# Shaping an antibody against an acylphosphatase

The target is an acylphosphatase from Oscillospiraceae, a small enzyme of a family that hydrolyses acyl phosphates. The site comprises a helix, the strands beside it and a nearby loop.

Target sequence: MPAASFLKDVYKIMRYRVKVTGMVQGVGFRYYVSQSAANLGLTGWVKNQWDASVSLEVQGSACKLEQFLKEVQYGNAFAQVDALDCKKIAEQPGESRFEIIR

The binder is an antibody Fv, starting from: VH: EVQLQQSGAELVRPGALVKLSCKASGFTDTDGDMHWVKQRPEQGLEWIGRIGPNKILRIYDPKFQGKASITADTSSNTAYLQLSSLTSEDTAVYYCAREIFRNGVYFILYWGQGTSVTVSS VL: DIQMTQSPASLSVSVGETVTITCRASENVGINLAWYQQKQGKSPQLLVYAASKLADGVPSRFSGSGSGTQYSLKINSLQSEDFGNYYCQHLLTWDIVTFGGGTKLEIK

The two are predicted to dock like this:
């Protein structure tokens, strides 16, 4: 069960930059990430990188971010996620959608 | 008996890379994150980041972007902190610390003994 | 980021006195606050978790209180082994962790 301390933080808005490594390109992973974020009401973006990783920024409530990061860790049926390196960054005011960047 | 055993002191050159280790033993739970904390001489505690129990999710303080990389090896119950592009500002004692879940909350209970890193020119 | 402002920065007191150290969070951290003691040359040791719960083996002369943004660590009947540095710390699941700046407690 989530700790009482976790429930208290459910409404705090945060933003993360995330680097995802593994077998994550060419497997529909960016689409999976974007759908997960949209379903959770999160905003930000996701992009393939030249080094075969996927980068993303994601913003929203702490509760929804936790669920999102769990979903990203498990991936879709074809992806293998080896690491998520997350860094907390400043919020971007006025962001209203989650985009795939090509 | 629960223990976090850290690797020995490091004397390294500026610009070098160092990888510190923290071996966990005696833990019966698997749910808590391993944390890394920096303490410069005569200074307070500075949180670097954490790695989740499945060893995939890592969260860092932005001050350590590009500086720190946290990894772990499940087979050896060992977490690692890698510091790159070392400068004199990286001279510090580095602690690993393990959170546990008890009474409905997470908190850091166990600390390693610390690893001294000295960066000298 | 949540800032943890700890006061006083240093304190010189006599054995037997009662000491109160305070910690203010820039945002509501609820019960997600812990207190640590660090003696010179040693690793930090947990005193209090969940704002007010005493860690195993910690003497009952220590107590934590507070909620929201204001927290205190109280040491009744101070003993000579209590000198050292004290840090407050918040830990929110899946967030960064912040320590207070510390309080150096010296025995007069």
């Amino acid at each position: 069960m989530p700790a009482a301390s976790f429930l208290k933080d459910v409404y705090k808005i945060m933003r993360y930059r995330v680097k995802v490594t593994g077998m994550v390109q060419g497997v529909g992973f960016r689409y999976y990430v974007s759908q997960s974020a949209a379903n959770l009401g999160l905003t930000g973006w996701v992009k393939n990188q030249w080094d075969a990783s996927v980068s993303l920024e994601v913003q929203g409530s702490a509760c929804k971010l936790e669920q999102f990061l769990k979903e990203v860790q498990y991936g879709n049926a074809f992806a293998q996620v080896d690491a998520l390196d997350c860094k907390k960054i400043a919020e971007q005011p006025g962001e209203s959608r989650f985009e795939i960047i090509r | 008996e629960v223990q976090l055993q850290q690797s020995g002191a490091e004397l390294v050159r500026p610009g070098a890379l160092v990888k510190l280790s923290c071996k966990a033993s005696g833990f019966t739970d698997t749910d808590g994150d391993m944390h890394w904390v920096k303490q410069r001489p005569e200074q307070g505690l500075e949180w670097i980041g954490r790695i989740g129990p499945n060893k995939i999710l890592r969260i860092y303080d932005p001050k350590f972007q590009g500086k720190a990389s946290i990894t772990a090896d499940t087979s050896s119950n060992t977490a690692y902190l890698q510091l790159s592009s070392l400068t004199s500002e990286d001279t510090a004692v580095y602690y690993c610390a393990r959170e546990i879940f008890r009474n409905g909350v997470y908190f850091i209970l166990y600390w390693g003994q610390g690893t001294s890193v000295t960066v000298s020119s | 980021d949540i800032q943890m402002t700890q006061s006083p920065a240093s304190l010189s007191v006599s054995v037997g006195e009662t000491v109160t150290i305070t910690c203010r969070a820039s945002e509501n951290v609820g019960i997600n606050l812990a207190w640590y003691q660090q003696k010179q040359g040693k690793s930090p040791q947990l005193l209090v978790y969940a704002a007010s719960k005493l860690a195993d083996g910690v003497p009952s002369r220590f107590s934590g209180s507070g909620s929201g943004t204001q927290y205190s660590l109280k040491i009744n009947s101070l003993q000579s082994e209590d000198f050292g540095n004290y840090y407050c710390q918040h830990l929110l699941t899946w967030d960064i962790v912040t320590f207070g700046g510390g309080t150096k407690l010296e025995i007069k």

Numbering runs sequentially along each chain; binder residues are marked VH or VL, and unmarked residues are the target's. All structures are computed, and every outcome comes from comparing modelled interfaces, with nothing measured.

At the start, CDR-H2 and the adjoining framework form backbone hydrogen bonds with L84 and C86, while CDR-L3 reaches Y16, the helix, K12 and K88. Each round modifies the best design so far, called the reference.

## Round 1: VL T93S

VL T93, in CDR-L3, only grazes E66. How does predicted affinity change when serine takes its place?

It rises, and VL T93S is carried forward. Serine also just brushes E66, but neighbouring VL W94 now packs against Y16 and L65 while losing its backbone hydrogen bond to Y16. Removing a methyl group may let the loop settle differently.

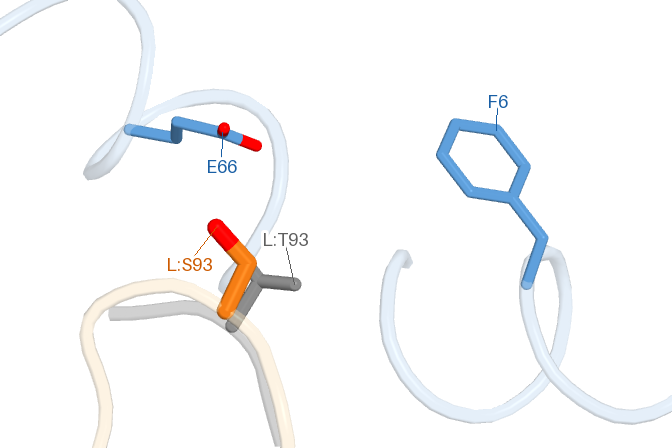
VL T93S beside F6 and E66, with the old side chain in gray, the new one in orange and target residues in blue. Only one of the repeated predictions is pictured each time, with dashes for its possible hydrogen bonds; the text goes by what most predictions agree on, which may be fewer bonds.

## Round 2: VH R58H/I59L/G104A

In CDR-H2, VH R58 forms backbone hydrogen bonds with L84 and C86 and a salt bridge with D85, while VH I59 skims Y16 and C86. VH G104, in CDR-H3, has no lasting contact. What effect do these replacements have on modelled binding?

A strongly unfavourable one, so the reference stands. The antibody adopts a different pose: VH H58 has no stable contact, VH L59 grazes Q73 and VH A104 rests against C63. Losing the strand pairing probably matters, though no single replacement can be blamed.

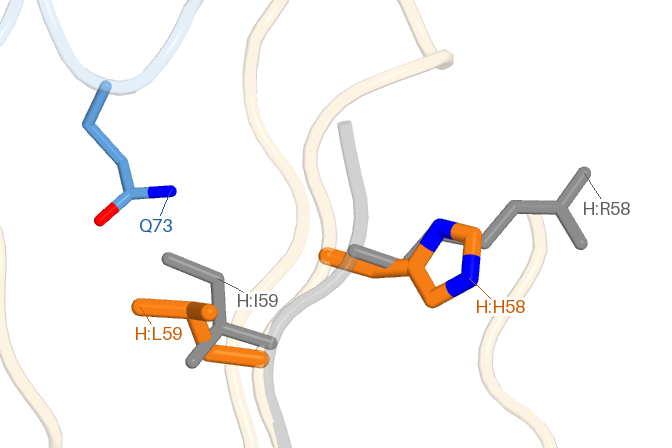
VH R58H/I59L near Q73, with the old binder laid onto the new pose.

## Round 3: VL W94M

VL W94 lies against M14, Y16, A62, L65, E66 and L69, a largely hydrophobic patch between strand and helix. Is predicted binding diminished with methionine here?

No, it is enhanced, and VL W94M is kept. Methionine packs against M14, A62, E66 and L69 and restores the backbone hydrogen bond to Y16. VL S93 gains a hydrogen bond to E66, while VL D95 loses one to Y16. A flexible side chain may fit this patch more easily than a rigid indole.

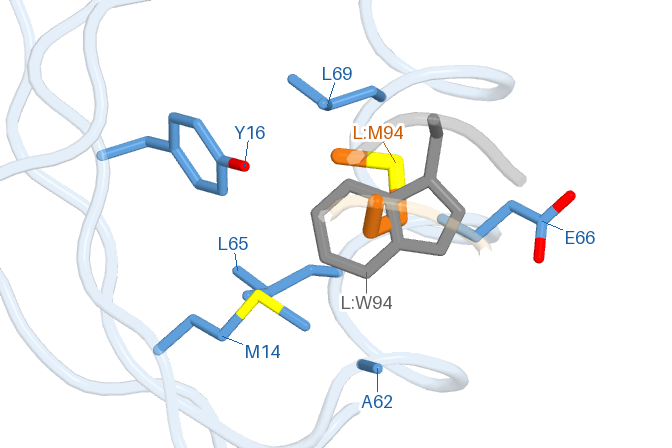
VL W94M among M14, Y16, A62, L65, E66 and L69.

## Round 4: VL N32Y

VL N32, in CDR-L1, makes only glancing contact with D9. Is it true that the tyrosine variant and the reference are predicted to bind about equally?

It is, and the reference stays. The ring packs against V10, but this contact outside the main site seems to add little.

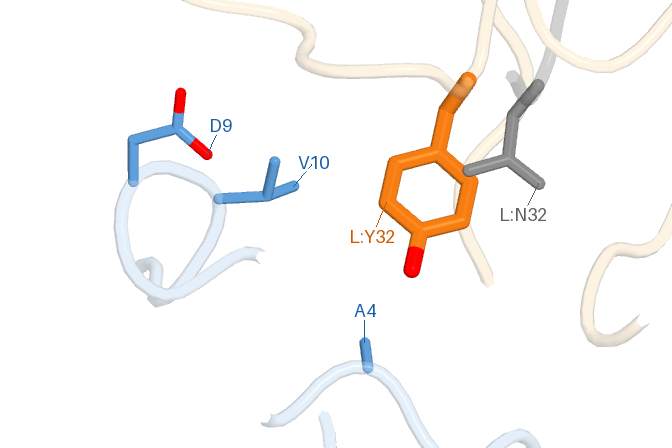
VL N32Y near A4, D9 and V10.

## Round 5: VH L57I and VL L92A

VH L57, in CDR-H2, rests on L84, and VL L92, in CDR-L3, brushes D9. Does this pair help or hurt predicted binding?

It helps, and both replacements are retained. VH I57 reaches L69 and Q73 as well as L84, while VL A92 has no lasting contact. VL M94 picks up L65, and VH N54 loses its hydrogen bond to Q73. Isoleucine bridging strand and helix is a plausible explanation, but neither replacement is tested alone.

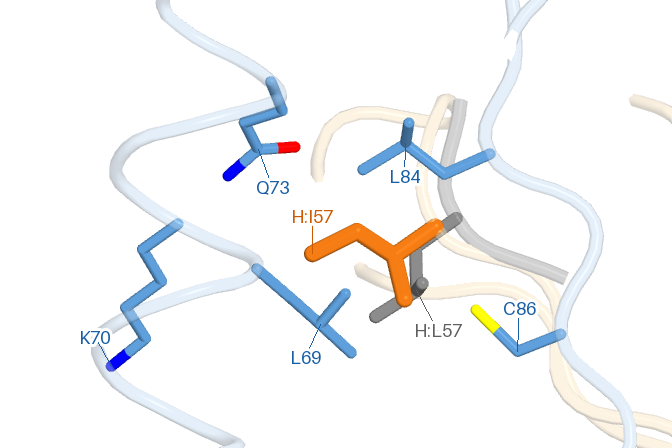
VH L57I with L69, K70, Q73, L84 and C86.

## Round 6: VH I59M

VH I59 now packs against Y16 and C86. What happens to predicted affinity with methionine in its place?

It falls sharply, and isoleucine stays. Methionine touches the same residues, but VH R58 loses A83, and VH Y60 loses its hydrogen bond and packing with D85. Isoleucine's β-branched shape, which suits an extended backbone, may hold these neighbours in position.

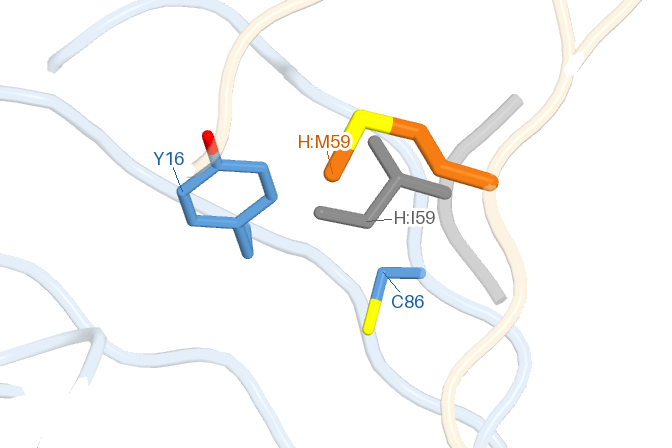
VH I59M against Y16 and C86.

## Round 7: VL N32S/M94Y

VL N32 grazes D9. VL M94 contacts Y16, A62, L65, E66 and L69. How do these replacements affect modelled binding?

Unfavourably, so neither is kept. VL S32 makes no stable contact. VL Y94 retains the backbone hydrogen bond to Y16 and packs on E66, L69 and K70, but gives up A62 and L65, and VL S93 loses its bond to E66. The ring may fit the patch poorly, although the serine could contribute too.

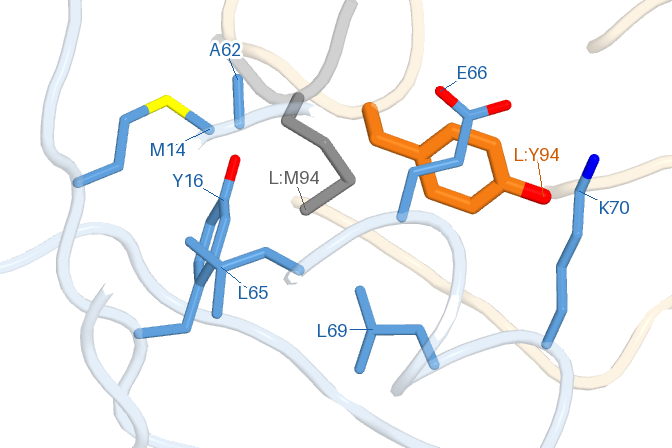
VL M94Y with M14, Y16, A62, L65, E66, L69 and K70.

## Round 8: VH I57T/R58V/Y106K

VH I57 touches L69, Q73 and L84. VH R58 pairs with the strand, packs on A83 and D85 and forms a salt bridge with D85. VH Y106, in CDR-H3, has no persistent contact. Does this variant have weaker predicted binding?

Yes, much weaker, and the reference holds. VH T57 touches only L84, VH V58 keeps only the backbone bonds, and VH Y60 loses its hydrogen bond to D85. VH K106 gains a salt bridge with E66 and VH N54 re-engages Q73, but these apparently cannot offset the sparser packing. The replacements' separate effects are unknown.

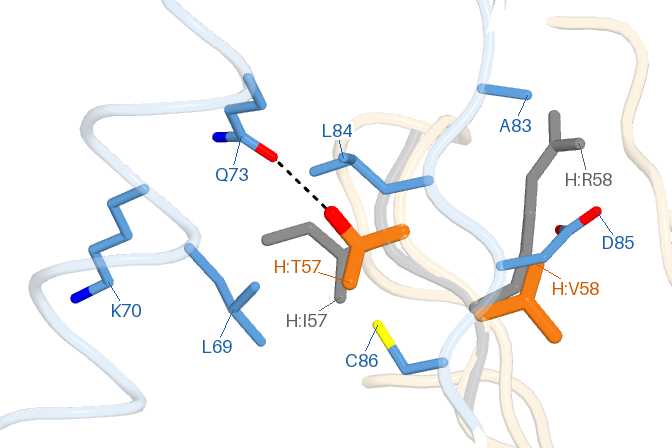
VH I57T/R58V near L69, K70, Q73 and the strand from A83 to C86.

## Round 9: VH I100V

VH I100, in CDR-H3, makes no lasting contact with the target. True or false: the valine variant is expected to bind about as well as the reference?

True, and the reference is unchanged. Valine also stays clear of the target, so the missing methyl group probably goes unnoticed.

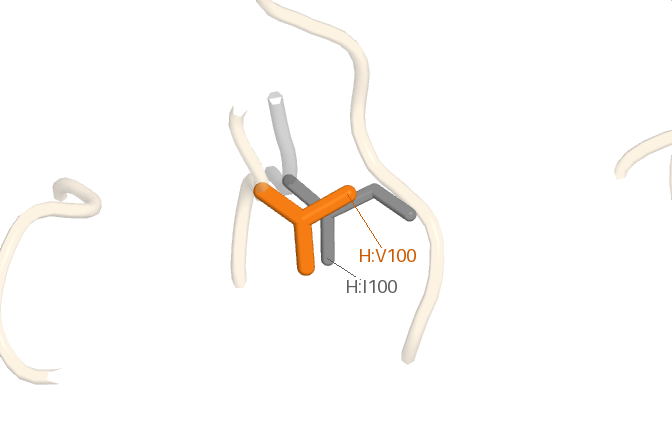
VH I100V, with no target residue close enough to draw.

## Round 10: VH I56M and VL I31L

VH I56, in CDR-H2, packs against Q73, D82, A83 and L84, with a backbone hydrogen bond to L84. VL I31, in CDR-L1, has no stable contact. Is predicted binding helped or hurt by this pair?

It is badly hurt, and both are dropped. VH M56 keeps the backbone bond, Q73 and D82, but trades packing on A83 and L84 for V81. VH N54 regains its bond to Q73, and VL L31 remains out of contact. Losing compact packing on the strand is the likelier cause, though it is not isolated.

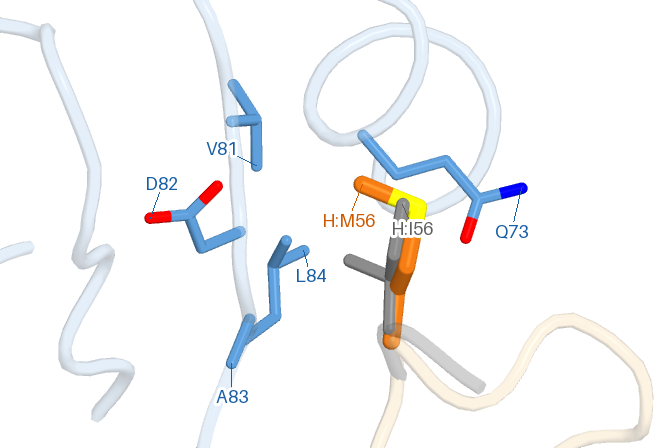
VH I56M with Q73, V81, D82, A83 and L84.

## Round 11: VH F101Y

VH F101, in CDR-H3, has no persistent contact with the target. How does predicted affinity respond to tyrosine here?

It holds steady, and phenylalanine stays. The added hydroxyl finds no lasting partner on the target, which probably explains the tie.

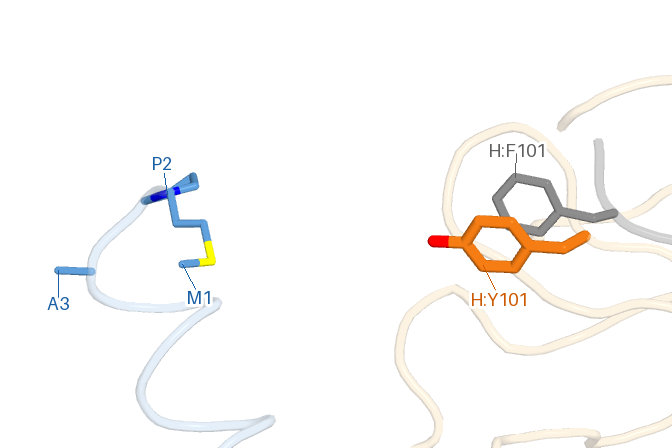
VH F101Y near M1, P2 and A3.

## Round 12: VH N54Q

VH N54, in CDR-H2, only brushes Q73 in the reference. What is the effect of the longer glutamine on modelled binding?

It is about neutral, so the reference remains. VH Q54 packs on Q73 and hydrogen-bonds to it. That gain may be offset by the cost of ordering a longer side chain and stripping away its water.

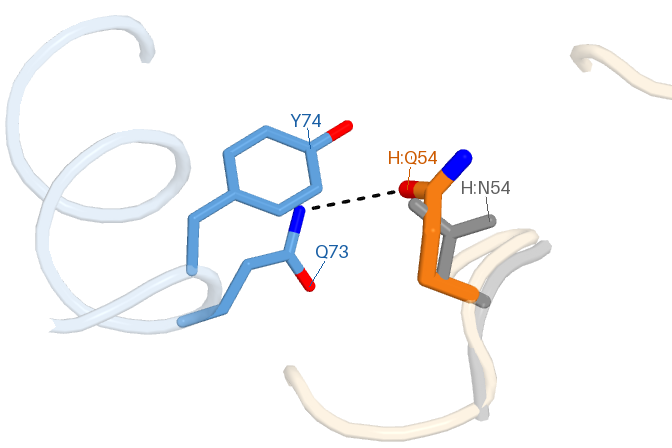
VH N54Q beside Q73 and Y74.

## Round 13: VH R58Y

VH R58 lies over A83 and D85, with its salt bridge to D85 and backbone bonds to L84 and C86. Does tyrosine diminish predicted binding?

Yes, greatly, and arginine stays. VH Y58 keeps the backbone bonds and packs on L84 and D85, but loses A83 and the salt bridge. VH N54 bonds to Q73 again, yet packing is lost between VH I56 and L84, VH I57 and Q73, and VH I59 and Y16. The ring seems to unsettle the whole segment.

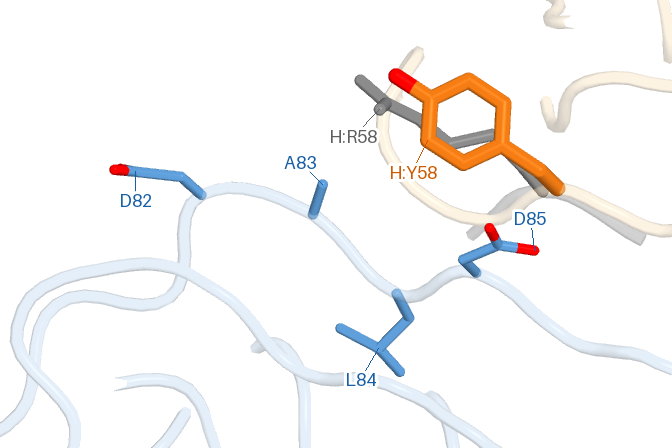
VH R58Y along D82, A83, L84 and D85.

## Round 14: VH K55G/I108M and VL I96P

Neither VH K55, in CDR-H2, nor VH I108, in CDR-H3, has a lasting target contact. VL I96, in CDR-L3, packs on K88. Are this variant and the reference predicted to bind about equally?

No, the variant is predicted to bind better and becomes the reference. VH G55 grazes D82, VH M108 stays out of contact, and VL P96 still packs on K88. VH N54 bonds to Q73, VH I57 exchanges L84 for K70, and VH R58 loses its salt bridge.

These contacts do not clearly explain the gain. Glycine may ease a turn and proline may stiffen its loop, but no replacement can take sole credit.

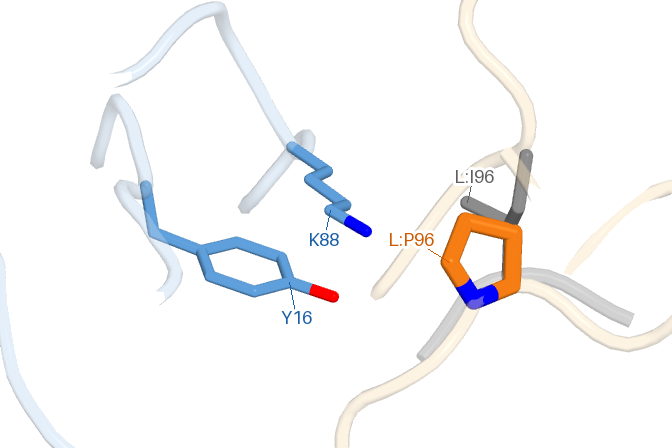
VL I96P beside Y16 and K88.

## Round 15: VH F107A and VL N32H/M94F

VH F107, in CDR-H3, and VL N32 have no stable target contacts here. VL M94 covers M14, Y16, A62, L65, E66 and L69. Do these replacements help or hurt predicted binding?

They hurt, and the reference stands. VH A107 and VL H32 remain out of contact. VL F94 keeps most of methionine's contacts but loses A62, while VH R58 regains its salt bridge. A ring may again fit less well, though the other replacements could act indirectly.

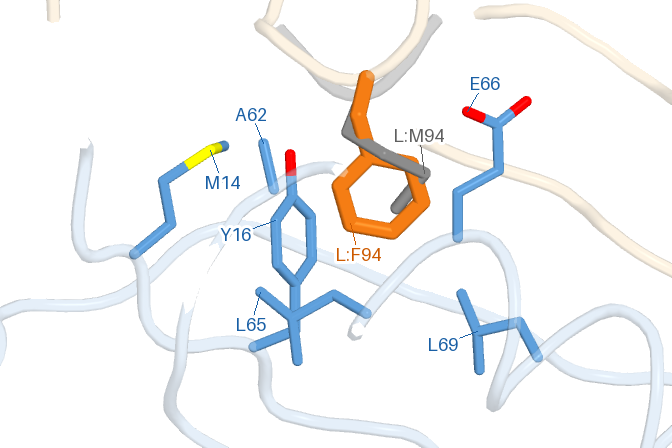
VL M94F among M14, Y16, A62, L65, E66 and L69.

## The resulting design

The best design comes from round 14 and carries VH K55G/L57I/I108M and VL L92A/T93S/W94M/I96P. It is predicted to bind far better than the starting design, with a confidently modelled interface.

Its sequences are: VH: EVQLQQSGAELVRPGALVKLSCKASGFTDTDGDMHWVKQRPEQGLEWIGRIGPNGIIRIYDPKFQGKASITADTSSNTAYLQLSSLTSEDTAVYYCAREIFRNGVYFMLYWGQGTSVTVSS VL: DIQMTQSPASLSVSVGETVTITCRASENVGINLAWYQQKQGKSPQLLVYAASKLADGVPSRFSGSGSGTQYSLKINSLQSEDFGNYYCQHLASMDPVTFGGGTKLEIK

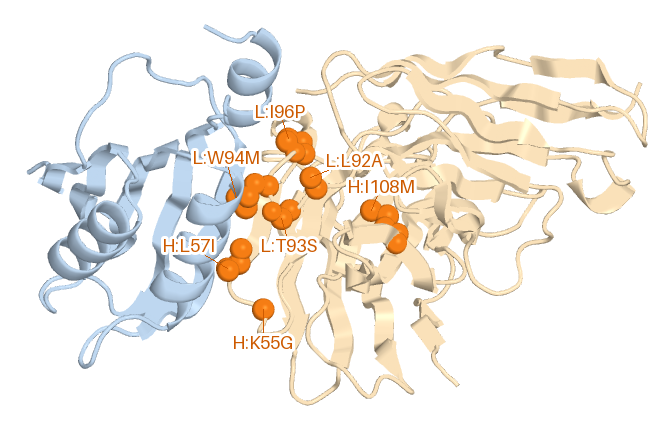
The whole final complex, with the target in pale blue, the binder in pale orange and side chains that differ from the start as orange spheres.

## What this target wants

The predictions favor backbone pairing with L84 and C86 through VH I56, VH R58 and VH Y60, supported by well-fitted side chains. That means compact, β-branched isoleucine at VH 56 and VH 59, and probably at VH 57, facing the helix. At VH 58 they favor arginine, perhaps for its reach across A83 and D85, since the best design lacks the salt bridge.

In CDR-L3, they favor flexible methionine at VL 94 between strand and helix, and a small serine at VL 93 beside E66. The acidic VL D95 pairs with K12 and K88, and VL E27 with K12, though neither is varied.

They argue against aromatic rings at VL 94, methionine at VH 59 and tyrosine at VH 58. Evidence against methionine at VH 56, threonine at VH 57 and histidine or valine at VH 58 comes only from combinations. Extra contacts from VL 32 or VH 54, and conservative replacements at VH 100 or VH 101, bring no clear predicted gain.